The target was a DUF2493 domain-containing protein from Cyanophyceae.

Target sequence: MLSIRTGMKVAIIGSRNYAKLHLVQKMVEVLPPGCILVSGGARGVDTIAEEAARSRGLTVQVFPAEWRKYGRGAGIRRNRDIIAHADVVLAFWNGMSPGTEHSIQLAKSLGKPVQVFQ

Starting nanobody, numbered sequentially along the chain: QVQLVESGGGSVQPGGSLRLSCVVSGYTFNNLVIGWFRQVPGKGLEWVSGIFQIGSVTYYADSVKGRFTISQDNAKNTVYLQMNSLKPEDTAMYYCAAQPLSSTRSREYDYWGKGTQVTVSS

Co-folded model of the target and the binder:
């Protein structure tokens, strides 16, 4: 069971094609006051989470992938920074995307609390 | 008709413990976000704790962290608030509230219980 408290850095990660975007929005809407949303700026999960967080007045910290610098590895590198920065990780995963799976496993290996939503 | 019924309130001395219960009927339990709020007379509602039923993610206000634990029993459609190390400033009417996961209304809870009184005094 994952517990979230006021002021925590909450990472939202997910599959670009995750279908249940209303769950992403609702989860962000119920976060405690003063939480910091940490996200990657991608379409889908990231964008929905960032918009919901801004609508609530939460601080949003975006870690964009540097595609021009790192090419196809840019997403994985950016996700590593997100996971390292976060206190807890909420992953919205379609069950297939390897980028989100890698981030879930990294969070577990670093001892970061992680909850997966499929 | 969605109903939330709180119980478990009472009087305790500082340092004591109480467990509040919120029994939910008339809606699919796992499709709700459920929270506890409290109100001291003459003051506004203060959010205390909540539970996101899918995944059982829990969250707490800073004023109760480490002392209160929210939990659930899906078989009984019940959410609990275990309150330990109670202080006089925890004295309030405690309300259980719920909103559907499908709700588009941010931070507004649609369904409310009638409340249960918690009193912490010597």
């Amino acid at each position: 069971m994952l517990s979230i408290r006021t002021g925590m850095k909450v990472a939202i990660i997910g599959s670009r094609n995750y279908a249940k975007l209303h769950l992403v929005q609702k989860m962000v809407e119920v976060l405690p006051p003063g939480c910091i949303l940490v996200s990657g700026g991608a379409r889908g999960v990231d964008t929905i989470a960032e918009e919901a967080a801004r609508s609530r007045g939460l601080t949003v910290q975006v870690f964009p992938a540097e595609w021009r610098k790192y090419g196809r590895g840019a997403g994985i590198r950016r996700n590593r920074d997100i996971i390292a920065h976060a206190d807890v990780v909420l992953a919205f995963w379609n069950g297939m995307s390897p980028g989100t799976e890698h981030s879930i496993q990294l969070a577990k290996s670093l001892g970061k609390p992680v909850q997966v939503f499929q | 008709q969605v109903q939330l019924v709180e119980s478990g309130g009472g009087s305790v001395q500082p340092g004591g413990s109480l467990r509040l219960s919120c029994v939910v009927s008339g809606y699919t339990f796992n499709n709700l976000v459920i929270g506890w709020f409290r109100q001291v007379p003459g003051k506004g509602l203060e959010w205390v704790s909540g539970i996101f039923q899918i995944g059982s993610v829990t969250y707490y206000a800073d004023s109760v962290k480490g002392r209160f634990t929210i939990s659930q029993d899906n078989a009984k459609n019940t959410v609990y608030l275990q309150m330990n190390s109670l202080k006089p400033e925890d004295t309030a009417m405690y309300y259980c509230a719920a909103q559907p996961l499908s709700s588009t209304r941010s931070r507004e809870y649609d369904y409310w219980g009638k409340g249960t009184q918690v009193t912490v005094s010597s």

Every structure and every shift in binding described here came from computation, not from measurement.

The first trial was p.Pro100Gly, in the binder's CDR3, where proline only grazed the target's Lys26. The mutant was predicted to bind better and became the incumbent. Glycine was just as peripheral. Elsewhere, binder Tyr59 gained target Leu31, while binder Gln99 stopped packing against Lys26. These shifts did not clearly explain the gain.

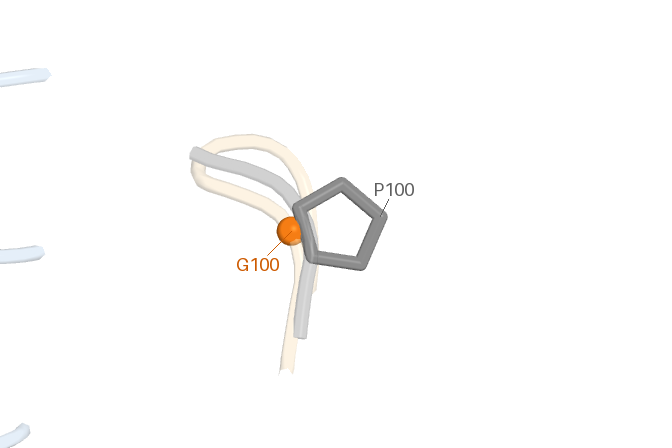
The site of p.Pro100Gly, with no target residue near enough to draw; close-ups show old side chains in gray, new ones in orange and target residues in blue. In every panel, a dashed line is a polar contact in that particular model; the text follows the consensus of the predictions, so the two can differ.

Trial 2, p.Ile54Thr, replaced a CDR2 residue that rested on target Phe117. This design was predicted to bind far worse. Threonine held no lasting contact, and binder Ser56 moved from the target's Met1 to its Leu2 and Gln115. A smaller, more polar side chain probably made a poor partner for the aromatic ring.

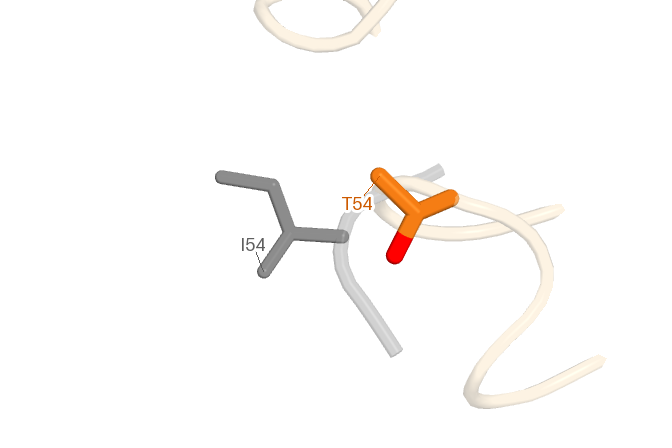
The site of p.Ile54Thr, with the old binder laid onto the new pose and no target residue in range.

In trial 3, p.Gly100Glu put an acid where glycine brushed target Lys26. Predicted binding hardly moved, and the incumbent stayed. Glutamate also just brushed the lysine, with no salt bridge.

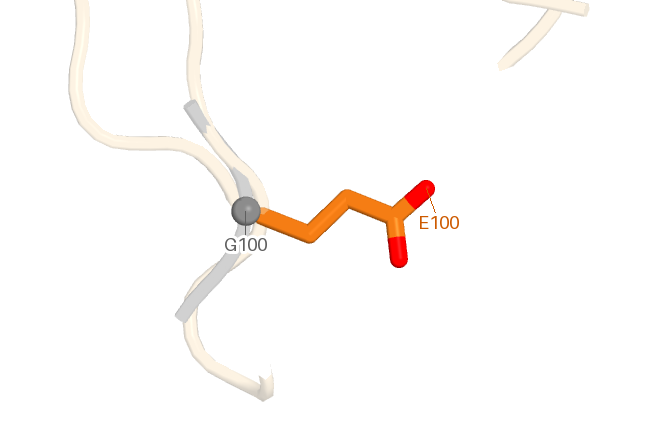
The site of p.Gly100Glu, with no target residue close enough to show.

Trial 4 combined p.Val33Trp, p.Ser56Thr and p.Arg105Gly. In CDR1, Val33 had packed against target Lys26 and Val30; Ser56 lay on target Met1, and Arg105 skimmed Lys26. The combination was predicted to bind far worse, and no reliable pose emerged. Tryptophan may have been too large to sit against the target's helix, but no mutation was tested separately.

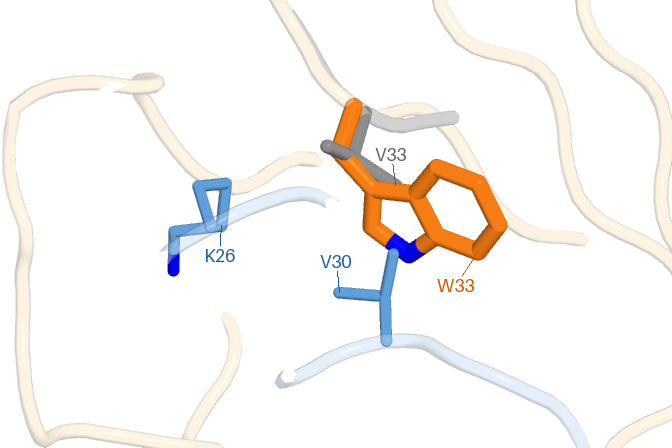
The mutation p.Val33Trp beside target Lys26 and Val30.

Next came p.Leu101Phe, at a CDR3 leucine in light contact with target Leu23 and Lys26. The variant was predicted to bind worse, even though phenylalanine packed against both and against target His22. Perhaps accommodating the ring strained the loop; the added contact alone was no guide.

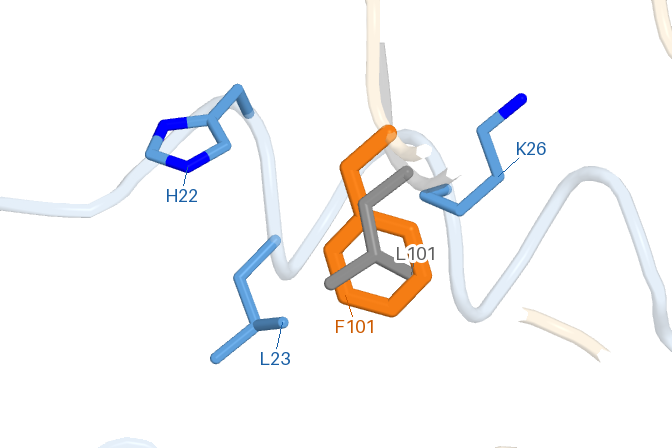
The mutation p.Leu101Phe with target His22, Leu23 and Lys26.

Trial 6 was p.Phe52Glu. This CDR2 ring had lain against the target's Lys26, Met27, Val30 and Phe117. With glutamate, the nanobody was predicted to bind far worse and could not be placed with confidence. The likely cost was losing the ring and bringing a charge onto a largely nonpolar patch, even with a lysine nearby.

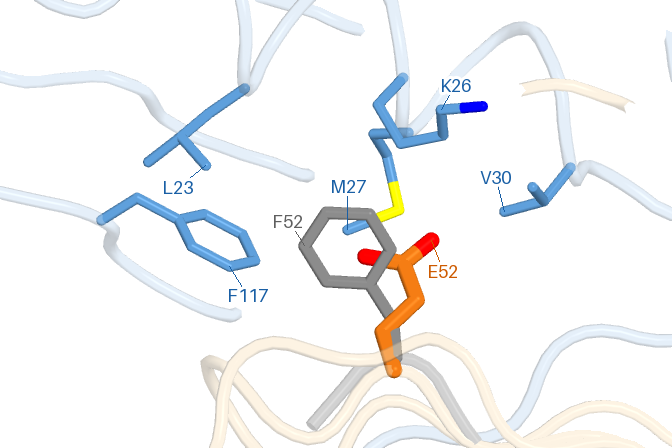
The p.Phe52Glu variant laid onto the earlier pose, with target Leu23, Lys26, Met27, Val30 and Phe117.

Trial 7 changed CDR3 with p.Ser103Ala, p.Thr104Asn and p.Arg107Met. The backbone of Ser103 had hydrogen-bonded to target Lys26, Thr104 had grazed target Glu29, and Arg107 had sat near the like charge of target Arg56. Together they gave a design predicted to bind worse. Ala103 merely brushed target His22, Asn104 had no stable partner, and Met107 skimmed Glu29. The lost hydrogen bond may have mattered, though its share could not be separated.

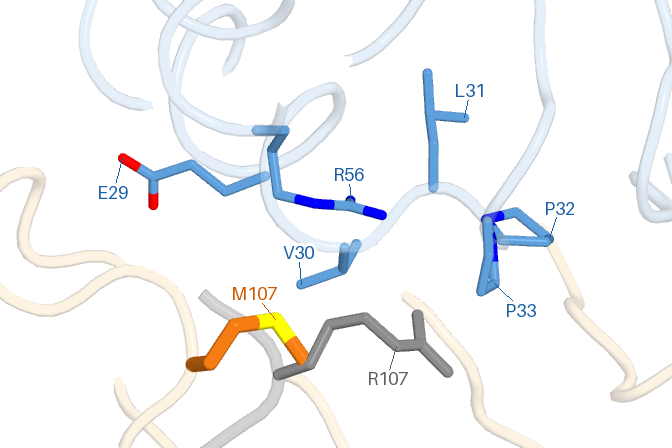
The mutation p.Arg107Met with target Glu29 through Pro33 and Arg56.

In trial 8, p.Tyr59Met replaced a CDR2 tyrosine that touched target Ile4, Val30, Leu31 and Pro32. The methionine version was predicted to bind better and took over as incumbent. It retained only Val30 and Pro32, so the benefit did not come from wider contact. A flexible, nonpolar chain may have fitted this hydrophobic surface more comfortably than a rigid ring with a hydroxyl.

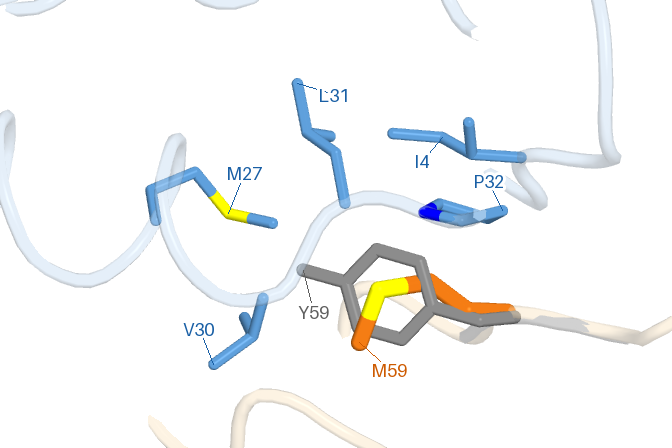
The mutation p.Tyr59Met with target Ile4, Met27, Val30, Leu31 and Pro32.

Trial 9 brought together p.Phe52Leu, p.Thr58Tyr and p.Gly100Val. Phe52 had covered the patch around target Met27, and Gly100 had grazed target Lys26. Thr58, in CDR2, had packed on target Met1, paired backbones with Leu2 and Ile4, and made further hydrogen bonds to Leu2 and Ser3.

This mutant was predicted to bind worse. Leu52 kept target Met27 and Phe117 but lost Lys26 and Val30. Tyr58 kept the packing and backbone pairing without the extra bonds, and Val100 stayed marginal. Binder Ile54 and Val57 also lost target Phe117 and Gln115, respectively. Thinner CDR2 packing was a plausible cause, though no single mutation could be blamed.

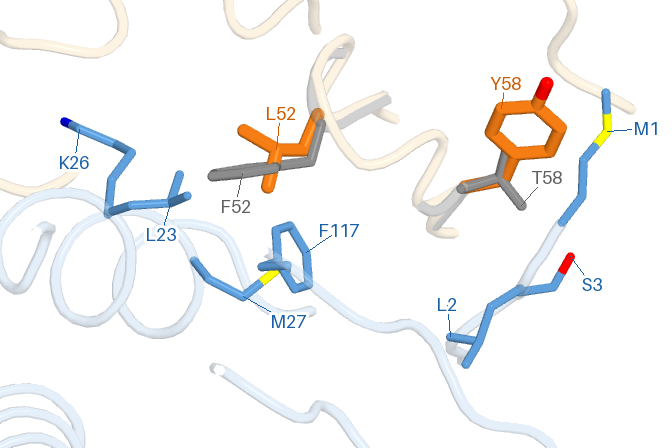
The mutations p.Thr58Tyr and p.Phe52Leu with target Met1, Leu2, Ser3, Leu23, Lys26, Met27 and Phe117.

Trial 10 joined p.Val33Leu, p.Val57Trp and p.Ser106Gly. On the target, Val33 had touched Lys26 and Val30, Val57 had nestled against Ile4, Met27 and Gln115, and Ser106 had leaned on Glu29. The result was predicted to bind far worse, with no trustworthy pose. Enlarging either valine could have crowded a close-fitting site.

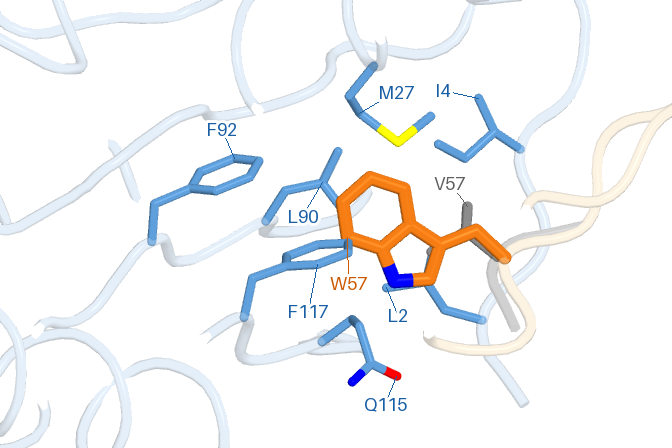
The variant carrying p.Val57Trp laid onto the earlier pose, with target residues including Ile4, Met27, Gln115 and Phe117.

With p.Thr58Pro, trial 11 altered the threonine bonded to target Leu2, Ser3 and Ile4. The design was predicted to bind about as well as the incumbent, which remained. Proline, lacking both an amide hydrogen and a hydroxyl, kept only the backbone bond to Ile4, but packed against Leu2 and Ser3. Binder Tyr60 gained a backbone bond to target Thr6, which may have helped offset the losses.

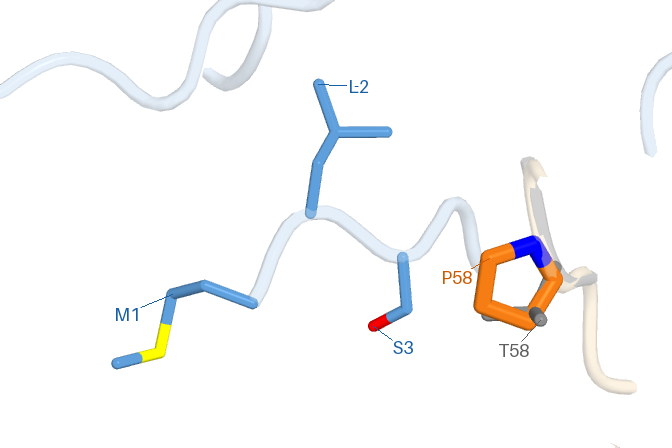
The mutation p.Thr58Pro against target Met1, Leu2 and Ser3.

Trial 12, p.Leu101Val, shortened a side chain that skimmed target His22, Leu23 and Lys26. It made no real difference to predicted binding and was set aside. Valine packed on Leu23, suggesting that a small hydrophobic group sufficed.

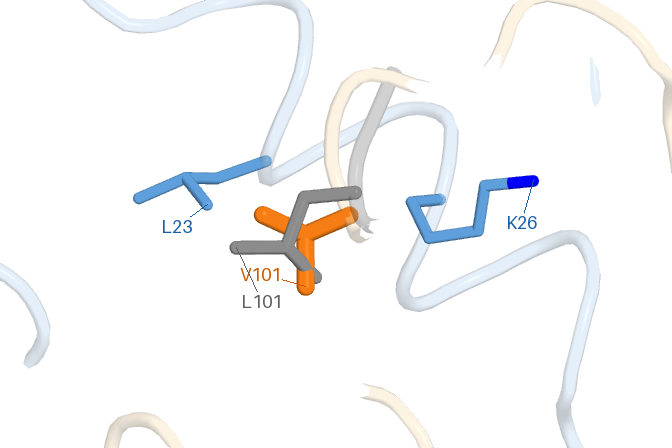
The mutation p.Leu101Val with target Leu23 and Lys26.

Trial 13 was p.Arg107Ile. The arginine had hydrogen-bonded to the backbone of target Leu31 while lying close to target Arg56. The mutant was predicted to bind much as before, and the incumbent stood. Isoleucine made no persistent contact, so relief from charge repulsion may have balanced the lost bond.

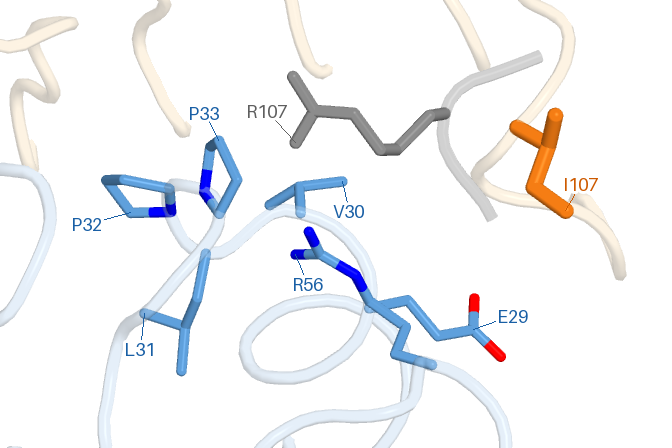
The mutation p.Arg107Ile with target Glu29 through Pro33 and Arg56.

In trial 14, p.Arg107Thr replaced that arginine, beside target Leu31 and Arg56, with a small polar residue. Again the prediction was level and the incumbent was kept. Threonine only grazed target Glu29. This position apparently contributed little on balance.

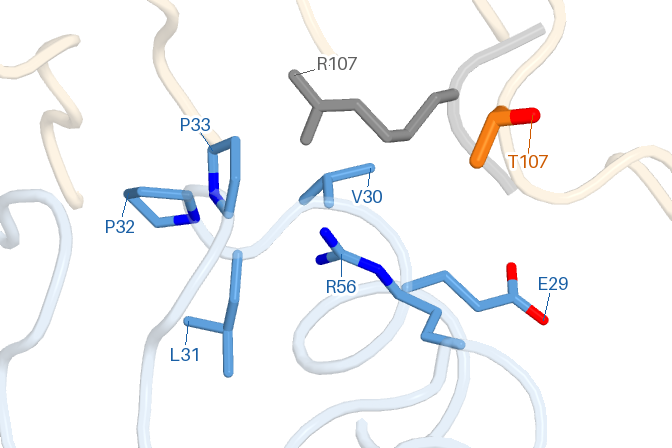
The mutation p.Arg107Thr with target Glu29 through Pro33 and Arg56.

Trial 15 combined p.Gly100Pro, p.Leu101Val and p.Ser106Gly. Gly100 had brushed target Lys26, Leu101 had lightly touched target His22, Leu23 and Lys26, and Ser106 had packed on target Glu29. Predicted to bind better, this design became the incumbent. The restored proline remained peripheral, Val101 packed on Leu23, and the backbone of Gly106 hydrogen-bonded to Lys26. Glycine may have let the loop reach that lysine, but the gain belonged to the set: valine alone had been neutral, and proline had earlier trailed glycine at position 100.

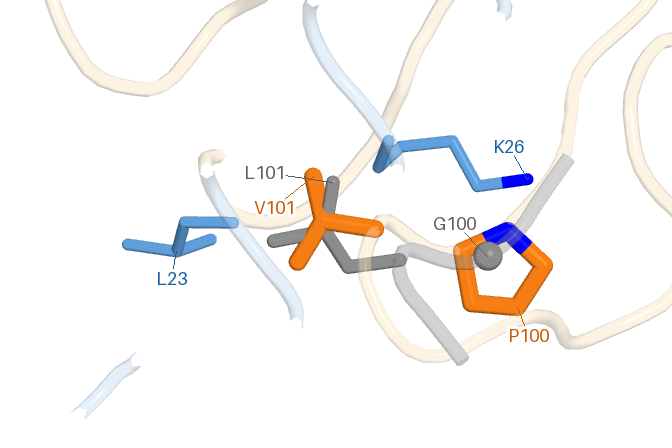
The mutations p.Leu101Val and p.Gly100Pro with target Leu23 and Lys26.

Trial 16, p.Pro100Lys, revisited the proline at the fringe of target Lys26. The variant was predicted to bind neither better nor worse, and was not kept. The new lysine scarcely met the target. Binder Arg107 gained hydrogen bonds to the backbone of target Glu29, Val30 and Leu31 but stopped packing on Glu29, and binder Val101 left target Leu23. These changes may have cancelled out.

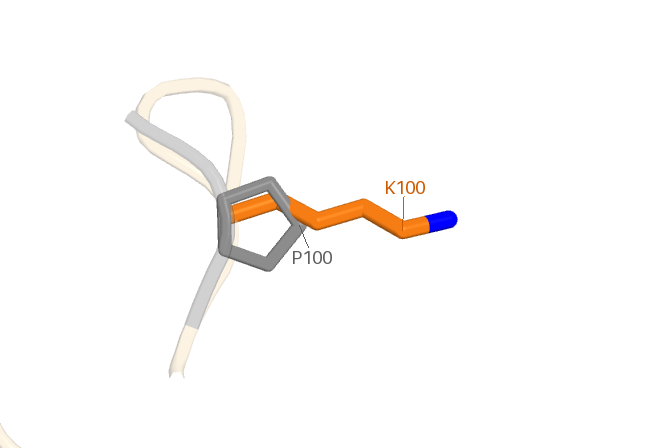
The site of p.Pro100Lys, with no target residue near enough to appear.

In trial 17, p.Phe52Ala removed the ring lying on target Lys26, Met27, Val30 and Phe117. The mutant was predicted to bind far worse. Of those residues, alanine reached only Met27. Since an uncharged replacement also cost so much, the ring's broad nonpolar surface seemed to be what mattered.

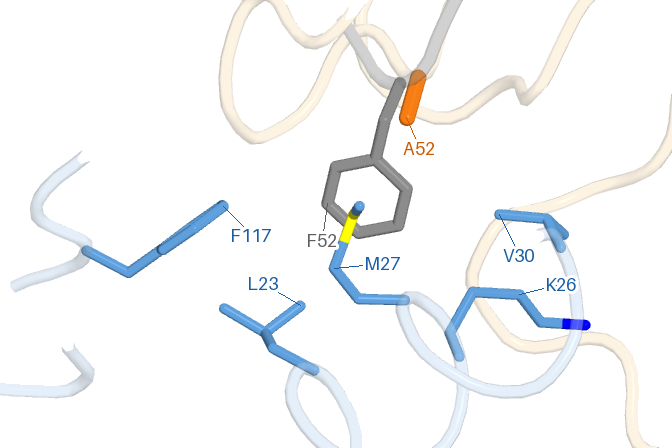
The mutation p.Phe52Ala with target Leu23, Lys26, Met27, Val30 and Phe117.

The best design overall came from trial 15. It differed from the start by p.Tyr59Met, p.Leu101Val and p.Ser106Gly, and was predicted to bind far better, with a confidently modelled interface.

Its sequence: QVQLVESGGGSVQPGGSLRLSCVVSGYTFNNLVIGWFRQVPGKGLEWVSGIFQIGSVTMYADSVKGRFTISQDNAKNTVYLQMNSLKPEDTAMYYCAAQPVSSTRGREYDYWGKGTQVTVSS

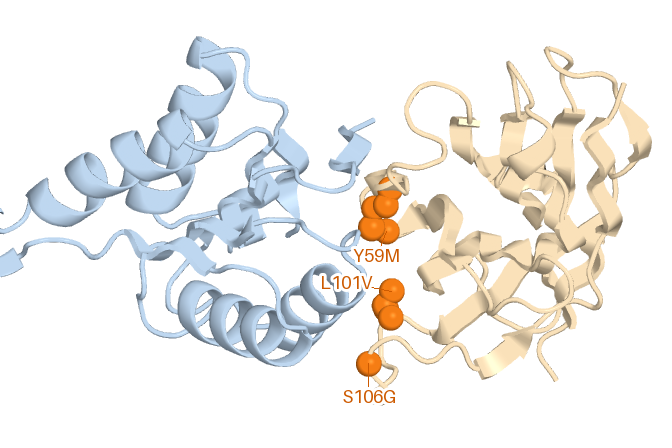
The final complex, with the target in pale blue, the binder in pale orange and side chains that differ from the start as orange spheres.

For this target, the predictions favored a hydrophobic CDR2: a large aromatic residue at binder position 52 over target Met27, Val30 and Phe117, isoleucine at 54 against Phe117, and methionine rather than tyrosine at 59, by Val30 and Pro32. Alongside these, binder residues 58 and 60 paired through their backbones with the target's N-terminal stretch, Leu2 to Thr6, and framework Trp47 covered target Pro32 and Pro33, although neither Trp47 nor Tyr60 was varied.

In CDR3, the favored design had a modest aliphatic residue at 101 on target Leu23, and held target Lys26 with hydrogen bonds from Gln99 and the backbones of Ser103 and Gly106. Binder positions 100 and 107 tolerated varied chemistry. The predictions argued against shrinking or charging Phe52, putting a small polar residue at 54 or a ring at 101, and, less certainly because those mutations came in groups, enlarging Val33 or Val57.